# Side-chain changes in a minibinder against a Chloroflexota EVE domain protein

The target is an EVE domain-containing protein from Chloroflexota, possibly represented here by a single domain. Its site combines helical and loop residues and mixes basic side chains with aromatic and aliphatic ones.

Target sequence: MMERTYWMLVSSAENFELSRSRGFDIAGMKSRHGKKAADVRSGDKVIYYLTGVMGFGGVAEVTGESYYSEEPLWGSRKAGEAYPHRFPVTIERVAEPEQYLPAAELVERMAHTKKWPSAHWRLAFQGNVHRLTQADYDLVKQGIEQRGAVAPW

Starting binder, 68 residues: SLERYLRRKIQDLEEQIGDLAFEIEEDPGGARRARVLKRILIREYDVYMAAYNEVLAVLRRNGLPPDR

Predicted starting complex, target first:
């Protein structure tokens, strides 16, 4: 069996709330990440990191393969940027807007942030898409659960 | 204001550094210029972060809220 990939998607809080309003049914990647999008498989995990807030909003599971669509669903700060690489997901845990898990609480424990000096940990969350380890995914999921987030039933 | 200027410069640097990191990831053997630029921008990031933190500390010592 192929190993599961743990995708961290870097999103604005606005786009995360747009995803919430849809029921968290679709996730997306920016156009330049076509190679990563092609590697997305059913059973993979998604971790939502929210810029500005600097916190984790939720975790989801991929339920199908990626596809390309230009249908507008999300916005971008840069003109002309879109998220055309899409794949179906089902939310597993989600935090309410005032209860996002601060990334600062996990910085010294995550393998992902250790790629950067501790003074520069915010730079670990730049860009749009990153691969995390299973251990980092577990830390984020557990942290969201401990803050009282409840899986949508 | 100086606070907003520094905050904006920091945000711009974070974005530029992220773009260079992506370029390096896509072409590790050919991204020599991107690696040099990233190193330079991280130095600038350190300078602006230090200045920004000092401005916030001065505001706090004088009981003034951040300009946001």
């Amino acid at each position: 069996m192929m190993e599961r990939t743990y995708w961290m998607l870097v999103s604005s809080a606005e786009n995360f709330e747009l995803s919430r309003s849809r029921g968290f049914d679709i996730a997306g990647m920016k156009s330049r990440h076509g190679k990563k999008a092609a590697d997305v498989r059913s059973g993979d995990k998604v971790i939502y990191y929210l810029t500005g807030v600097m916190g984790f909003g939720g975790v989801a599971e991929v339920t199908g393969e990626s596809y390309y669509s230009e249908e507008p669903l999300w916005g971008s700060r840069k003109a002309g940027e879109a998220y055309p690489h899409r794949f179906p997901v089902t939310i597993e845990r989600v935090a309410e807007p005032e209860q996002y898990l601060p990334a600062a609480e996990l910085v010294e424990r995550m393998a992902h942030t250790k790629k950067w000096p501790s003074a520069h940990w915010r730079l670990a969350f730049q860009g749009n898409v990153h691969r995390l380890t299973q251990a980092d995914y577990d830390l984020v999921k557990q942290g969201i659960e401990q803050r009282g987030a409840v899986a949508p039933w | 204001s100086l606070e907003r200027y520094l905050r904006r410069k920091i945000q711009d640097l974070e974005e530029q550094i992220g773009d260079l990191a992506f370029e390096i990831e896509e072409d590790p053997g050919g991204a020599r210029r991107a690696r040099v630029l990233k190193r330079i921008l991280i130095r600038e990031y350190d300078v602006y972060m230090a200045a920004y933190n000092e401005v916030l500390a001065v505001l706090r010592r004088n009981g003034l809220p951040p300009d946001r």

All structures and binding outcomes are computed, and none is measured. Each mutant is built on the working design, the best binder so far, and replaces it only if it is predicted to be better. All changes are on the binder.

## E26→D + I42→L

E26, on binder helix 1, forms a salt bridge with target K35, and I42, on helix 2, packs against target L123. Predicted binding is about level with the starting design, which stays. D26 keeps the bridge despite being shorter, and L42 rests on target W116 instead, trading one hydrophobic partner for another.

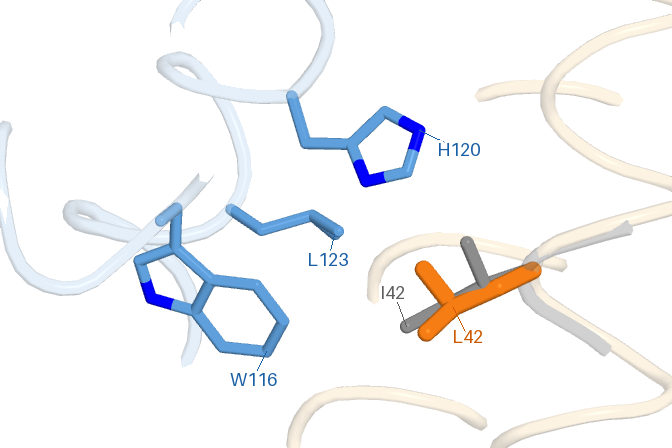
I42→L near target W116, H120 and L123, with the old side chain gray, the new one orange and target residues blue. Each close-up shows one of several predicted models, with close polar atoms joined by dashes; the text counts only contacts that most of the models share.

## F22→T + I42→F

F22, on helix 1, lies against target R32 and H33, while I42 meets target L123. The pair is a predicted step backward, with no reliable docking. Threonine may offer too little surface at 22, or phenylalanine may crowd position 42.

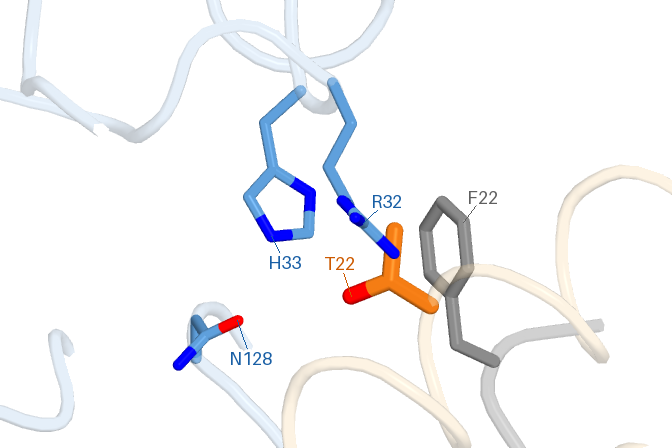
F22→T near target R32, H33 and N128.

## V36→A + I42→L

V36, on helix 2, has no stable target contact, and I42 touches target L123. This mutant is expected to rank above the working design, and both changes carry forward. A36 stays off the interface, L42 sits against target W116, and binder E14 gains packing and a salt bridge with target R122. That bridge may explain the gain, but neither change is isolated.

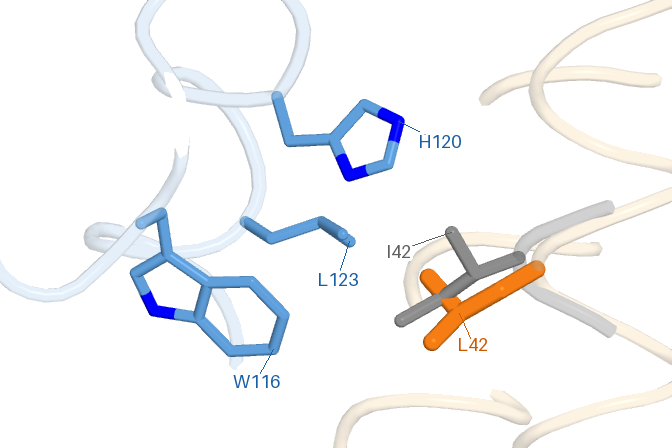
I42→L beside target W116, H120 and L123.

## E3→N + E15→R

On helix 1, E3 has no lasting target contact and E15 pairs with target K78. The mutant roughly matches the working design in predicted binding and is not kept. N3 also lacks a partner and R15 only grazes target Q126, so the K78 salt bridge seems dispensable.

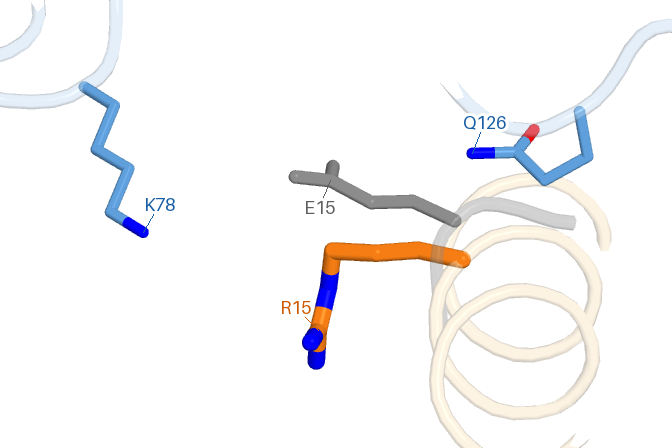
E15→R near target K78 and Q126.

## I10→V + E15→R

I10, on helix 1, brushes target R122, and E15 bridges to target K78. The mutant is predicted to bind more strongly and becomes the working design. V10 still brushes R122, and R15 lightly touches target Q126. Since R15 brought no gain alongside N3, valine may matter, though the contacts do not show why.

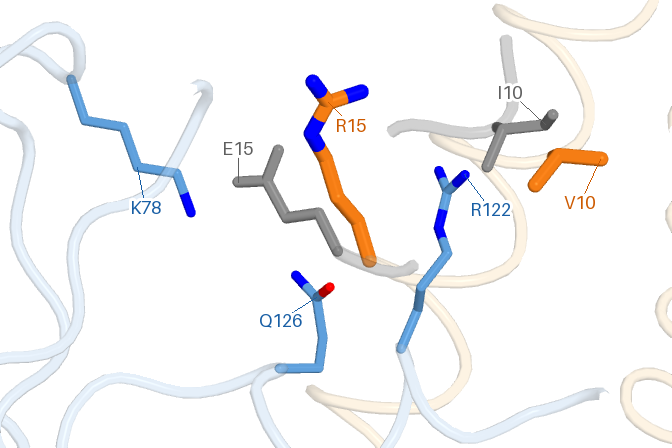
E15→R and I10→V with target K78, R122 and Q126.

## E14→R + D46→Y

E14, on helix 1, lies against target R122 and L123 and forms the R122 salt bridge. D46, on helix 2, packs against and hydrogen-bonds to target H120. Changing both greatly loosens the predicted grip, leaving no dependable pose. Arginine could repel R122, and tyrosine may be too large to preserve the hydrogen bond.

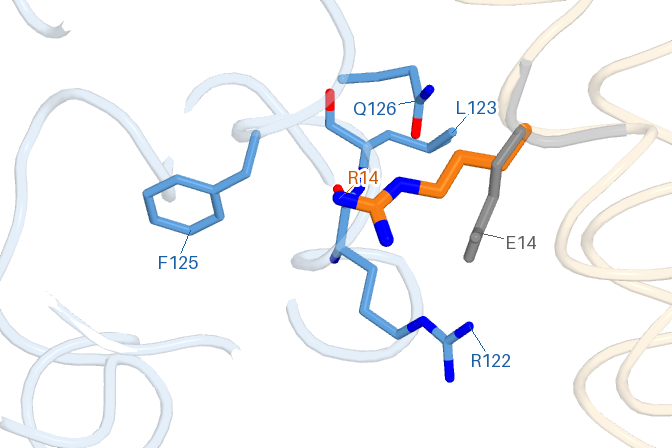
E14→R laid onto the earlier design's pose, with target R122, L123, F125 and Q126.

## E14→T + K38→T

E14 engages target R122 and L123, and K38, on helix 2, skims target W116. Predicted binding falls sharply, and the binder's placement is uncertain. Threonine lacks glutamate's charge and reach and is less suited to helices, so either change could contribute.

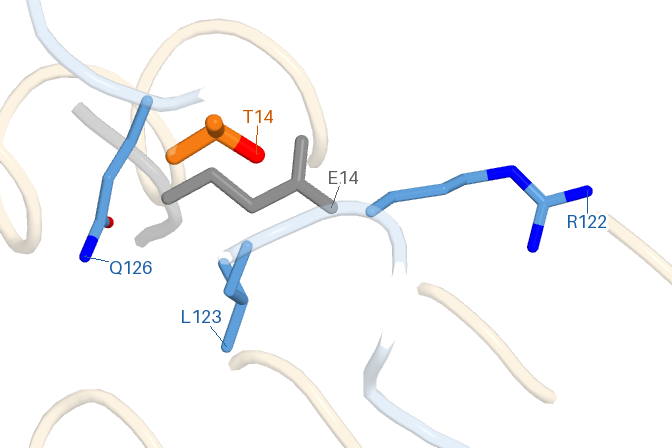
E14→T near target R122, L123 and Q126.

## R15→E + N53→D

R15 grazes target Q126, and N53, on helix 2, has no consistent target partner. The model treats this as a large step backward and cannot place the binder confidently. Earlier designs tolerated E15, which casts suspicion on D53 or the combination, but the contacts offer no explanation.

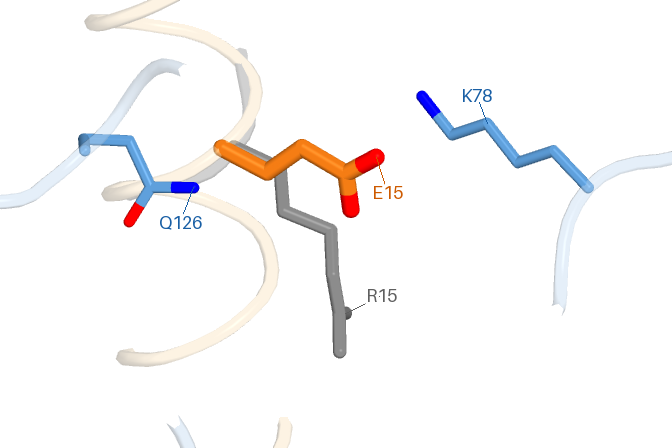
R15→E laid onto the earlier design's pose, with target K78 and Q126.

## R15→A + F22→G

R15 is at the edge of target Q126, and F22 covers target R32 and H33. The mutant is expected to rank far below the working design, and no clear binding mode emerges. Glycine removes the ring and tends to destabilize helices, making it the more plausible cause.

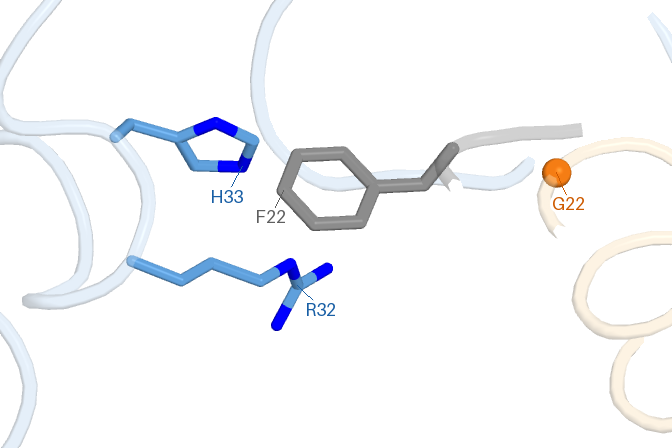
F22→G near target R32 and H33.

## E26→Q + Y52→L

E26 pairs with target K35, and Y52, on helix 2, just reaches target R122. The mutant is predicted to underperform the working design. Q26 only brushes K35, and L52 has no stable contact. Aspartate kept this salt bridge earlier, so charge may count for more than length at 26.

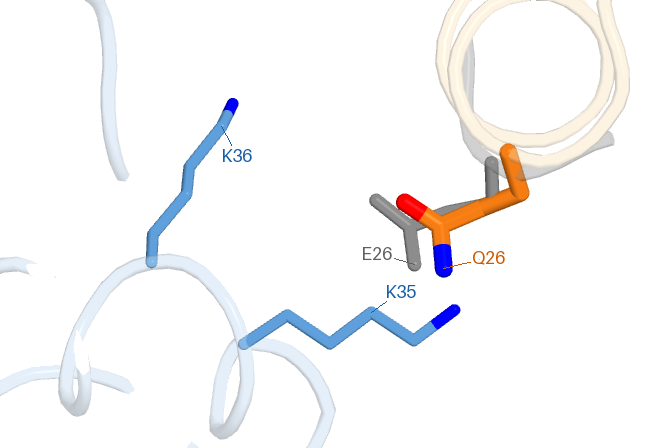
E26→Q near target K35 and K36.

## R15→M + I17→F + L42→V

R15 grazes target Q126, I17 on helix 1 packs against target L123, and L42 rests on target W116. The mutant is predicted to bind less strongly. M15 still grazes Q126, and F17 spreads over target W116, L123 and Q126, while V42 leaves W116 and only skims target H120 and L123. Binder E14 shifts its packing from L123 to Q126, so the ring's broader contact may come at its neighbors' expense.

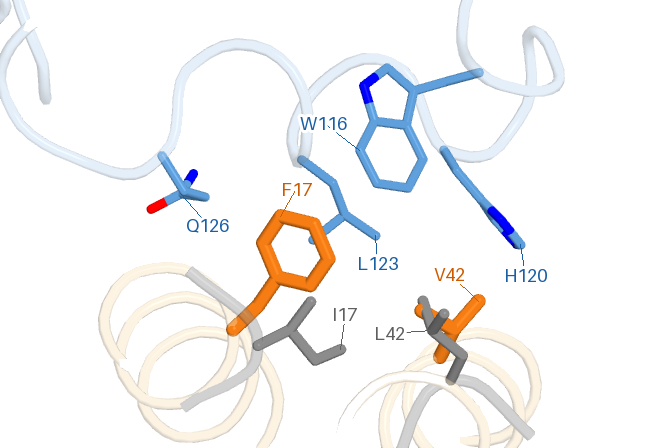
I17→F and L42→V with target W116, H120, L123 and Q126.

## D19→Y + F22→I + E25→D

Along helix 1, D19 bridges to target R32, F22 rests against target R32 and H33, and E25 bridges to target K36. These changes loosen the modelled grip severely. None of the new residues holds a contact, and binder E26 loses its bridge to target K35. Binder A21 now meets target W116, but this stretch of helix appears to have let go of the basic patch.

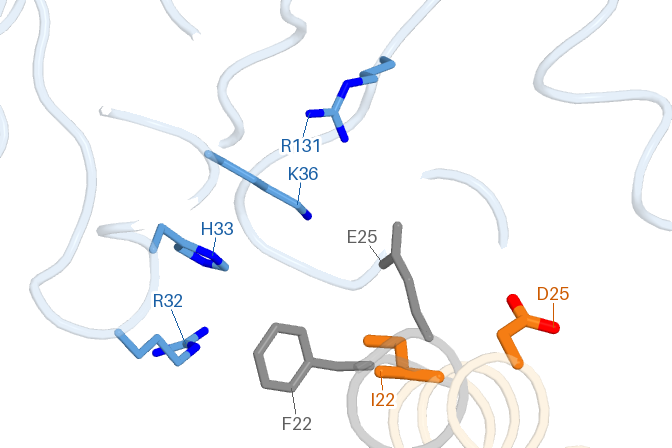
F22→I and E25→D with target R32, H33, K36 and R131.

## E14→K + Y45→V

E14 sits at target R122 and L123, and Y45, on helix 2, packs against target H120 and L123. Computed binding drops steeply, without a trustworthy pose. Lysine would put like charge beside R122, and valine probably cannot cover the same surface as tyrosine.

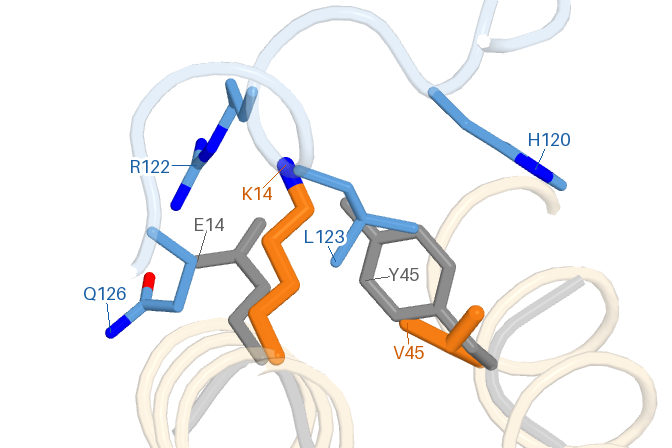
E14→K and Y45→V laid onto the earlier design's pose, with target H120, R122, L123 and Q126.

## G18→L + Y45→I

G18, on helix 1, lightly touches target Q126, and Y45 lies on target H120 and L123. This is a major predicted setback, with the docking unresolved. Leucine may not fit where glycine approaches the target, and isoleucine lacks a flat ring.

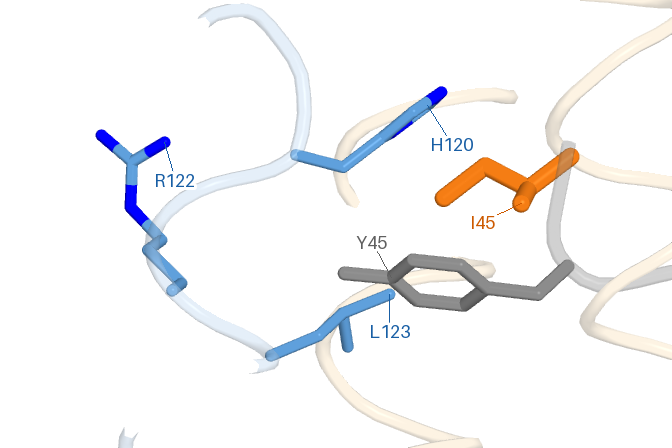
Y45→I near target H120, R122 and L123.

## F22→Y + Y45→F

F22 contacts target R32 and H33, and Y45 contacts target H120 and L123. The mutant ranks far below the working design in predicted binding and finds no convincing pose. Both positions remain aromatic, so a ring alone seems insufficient. The hydroxyl added at 22, the one removed at 45, or both may be responsible.

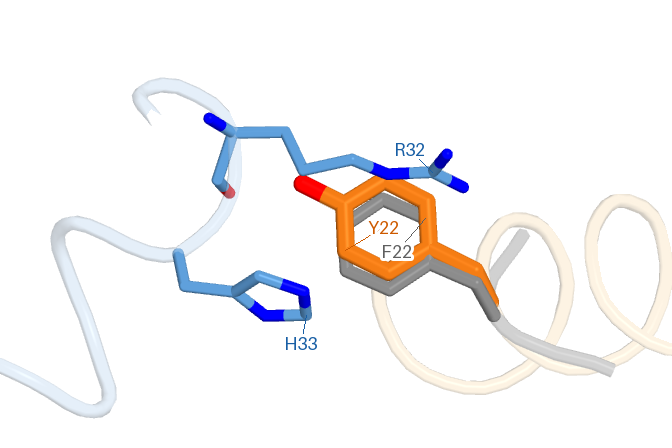
F22→Y laid onto the earlier design's pose, with target R32 and H33.

## A21→V + V55→T + R60→A

A21 on helix 1, and V55 and R60 on helix 2, all lack stable target contacts. The mutant is predicted to outperform the working design by a wide margin, and all three changes carry forward. V21 packs against target W116, while T55 and A60 remain off the interface. Extra hydrophobic cover on the tryptophan is the likeliest reason, although valine is not tested alone.

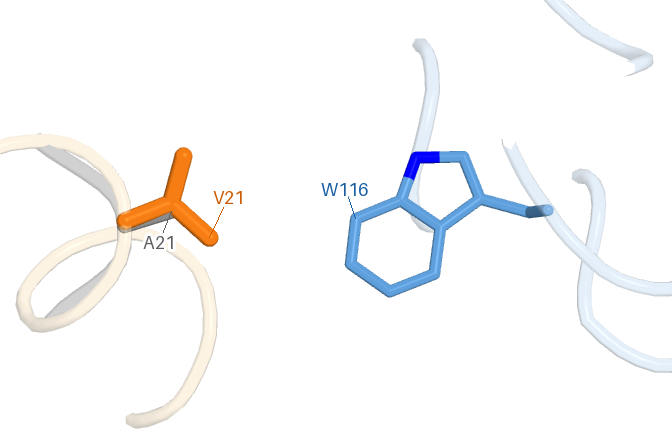
A21→V beside target W116.

## E14→Q + G18→L + E25→D

E14 engages target R122 and L123, G18 grazes target Q126, and E25 pairs with target K36. The mutant is expected to bind far less strongly, and its position is poorly defined. Glutamine keeps glutamate's size without its charge, leucine adds bulk, and aspartate may fall short of K36.

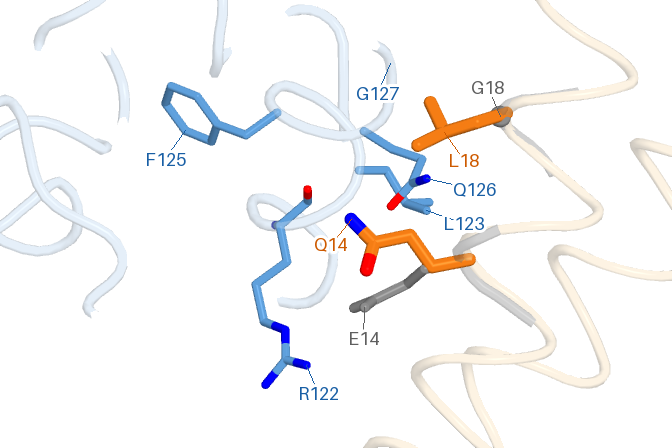
E14→Q and G18→L laid onto the earlier design's pose, with target R122, L123, F125, Q126 and G127.

## G18→L + E26→T

G18 sits close to target Q126, and E26 bridges to target K35. The predicted grip weakens greatly, with no settled binding mode. Threonine cannot form the salt bridge, and L18 again accompanies a large loss, consistent with limited room there.

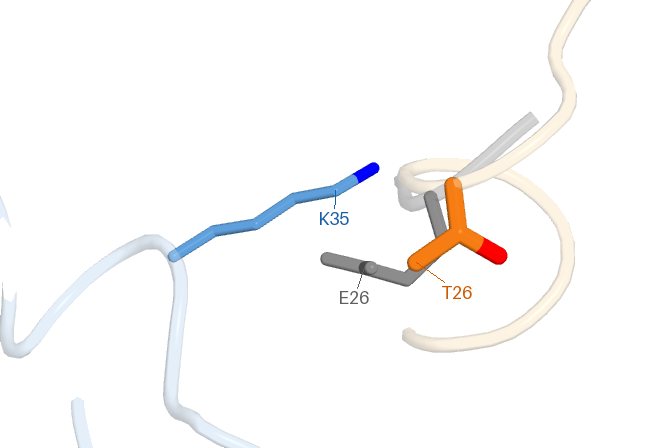
E26→T laid onto the earlier design's pose, with target K35.

## V10→I + Q11→A + Y45→W

V10 and Q11, on helix 1, brush target R122, and Y45 covers target H120 and L123. Predicted binding is far down. I10 still brushes R122, A11 loses contact, and W45 keeps tyrosine's partners. Binder E14 no longer packs against R122, suggesting a disturbed fit around that arginine, though any of the changes could cause it.

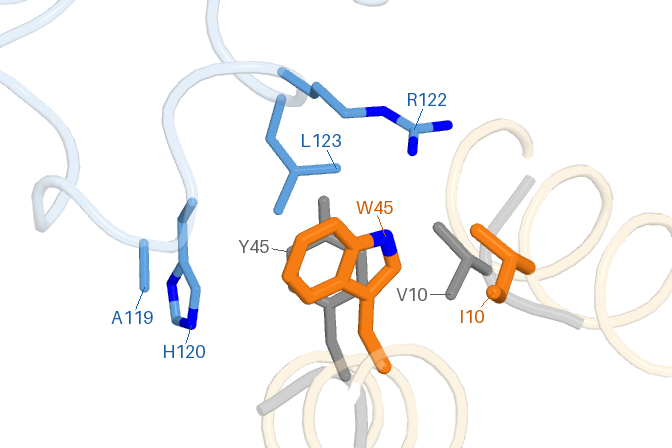
Y45→W and V10→I with target A119, H120, R122 and L123.

## The best design and the target's preferences

The best design carries I10→V + E15→R + A21→V + V36→A + I42→L + V55→T + R60→A. It is predicted to bind far better than the start, with a confidently modelled interface.

Final binder: SLERYLRRKVQDLERQIGDLVFEIEEDPGGARRARALKRILLREYDVYMAAYNETLAVLARNGLPPDR

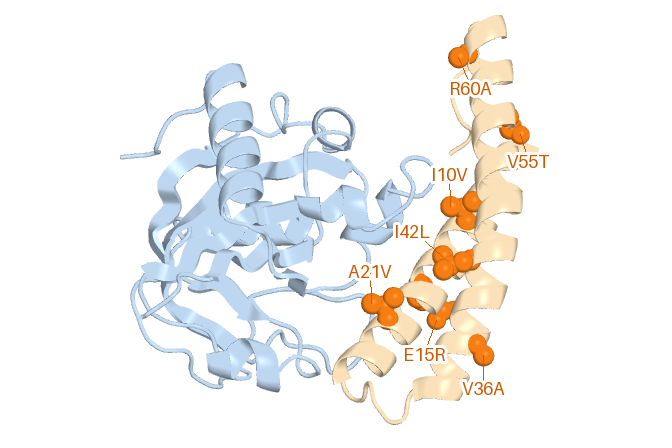
The final complex, with the target pale blue, the binder pale orange and side chains that differ from the start as orange spheres.

The predictions favor acidic side chains along helix 1, with binder E14, D19, E25 and E26 facing target R122, R32, K36 and K35, respectively. Aspartate also appears acceptable at 26. On helix 2, binder D46 supplies a hydrogen bond to target H120.

They also favor closely fitted hydrophobic packing. Binder V21 and L42 cover target W116, I17 meets target L123, and M49 lies against target R122. Phenylalanine suits position 22, against target R32 and H33, and tyrosine suits 45, against target H120 and L123.

Because every mutant combines changes, individual effects remain inferences. The predictions argue against removing or reversing the charge at 14, neutralizing 26, shortening 25, adding bulk at 18, or replacing F22 or Y45, even with another aromatic residue.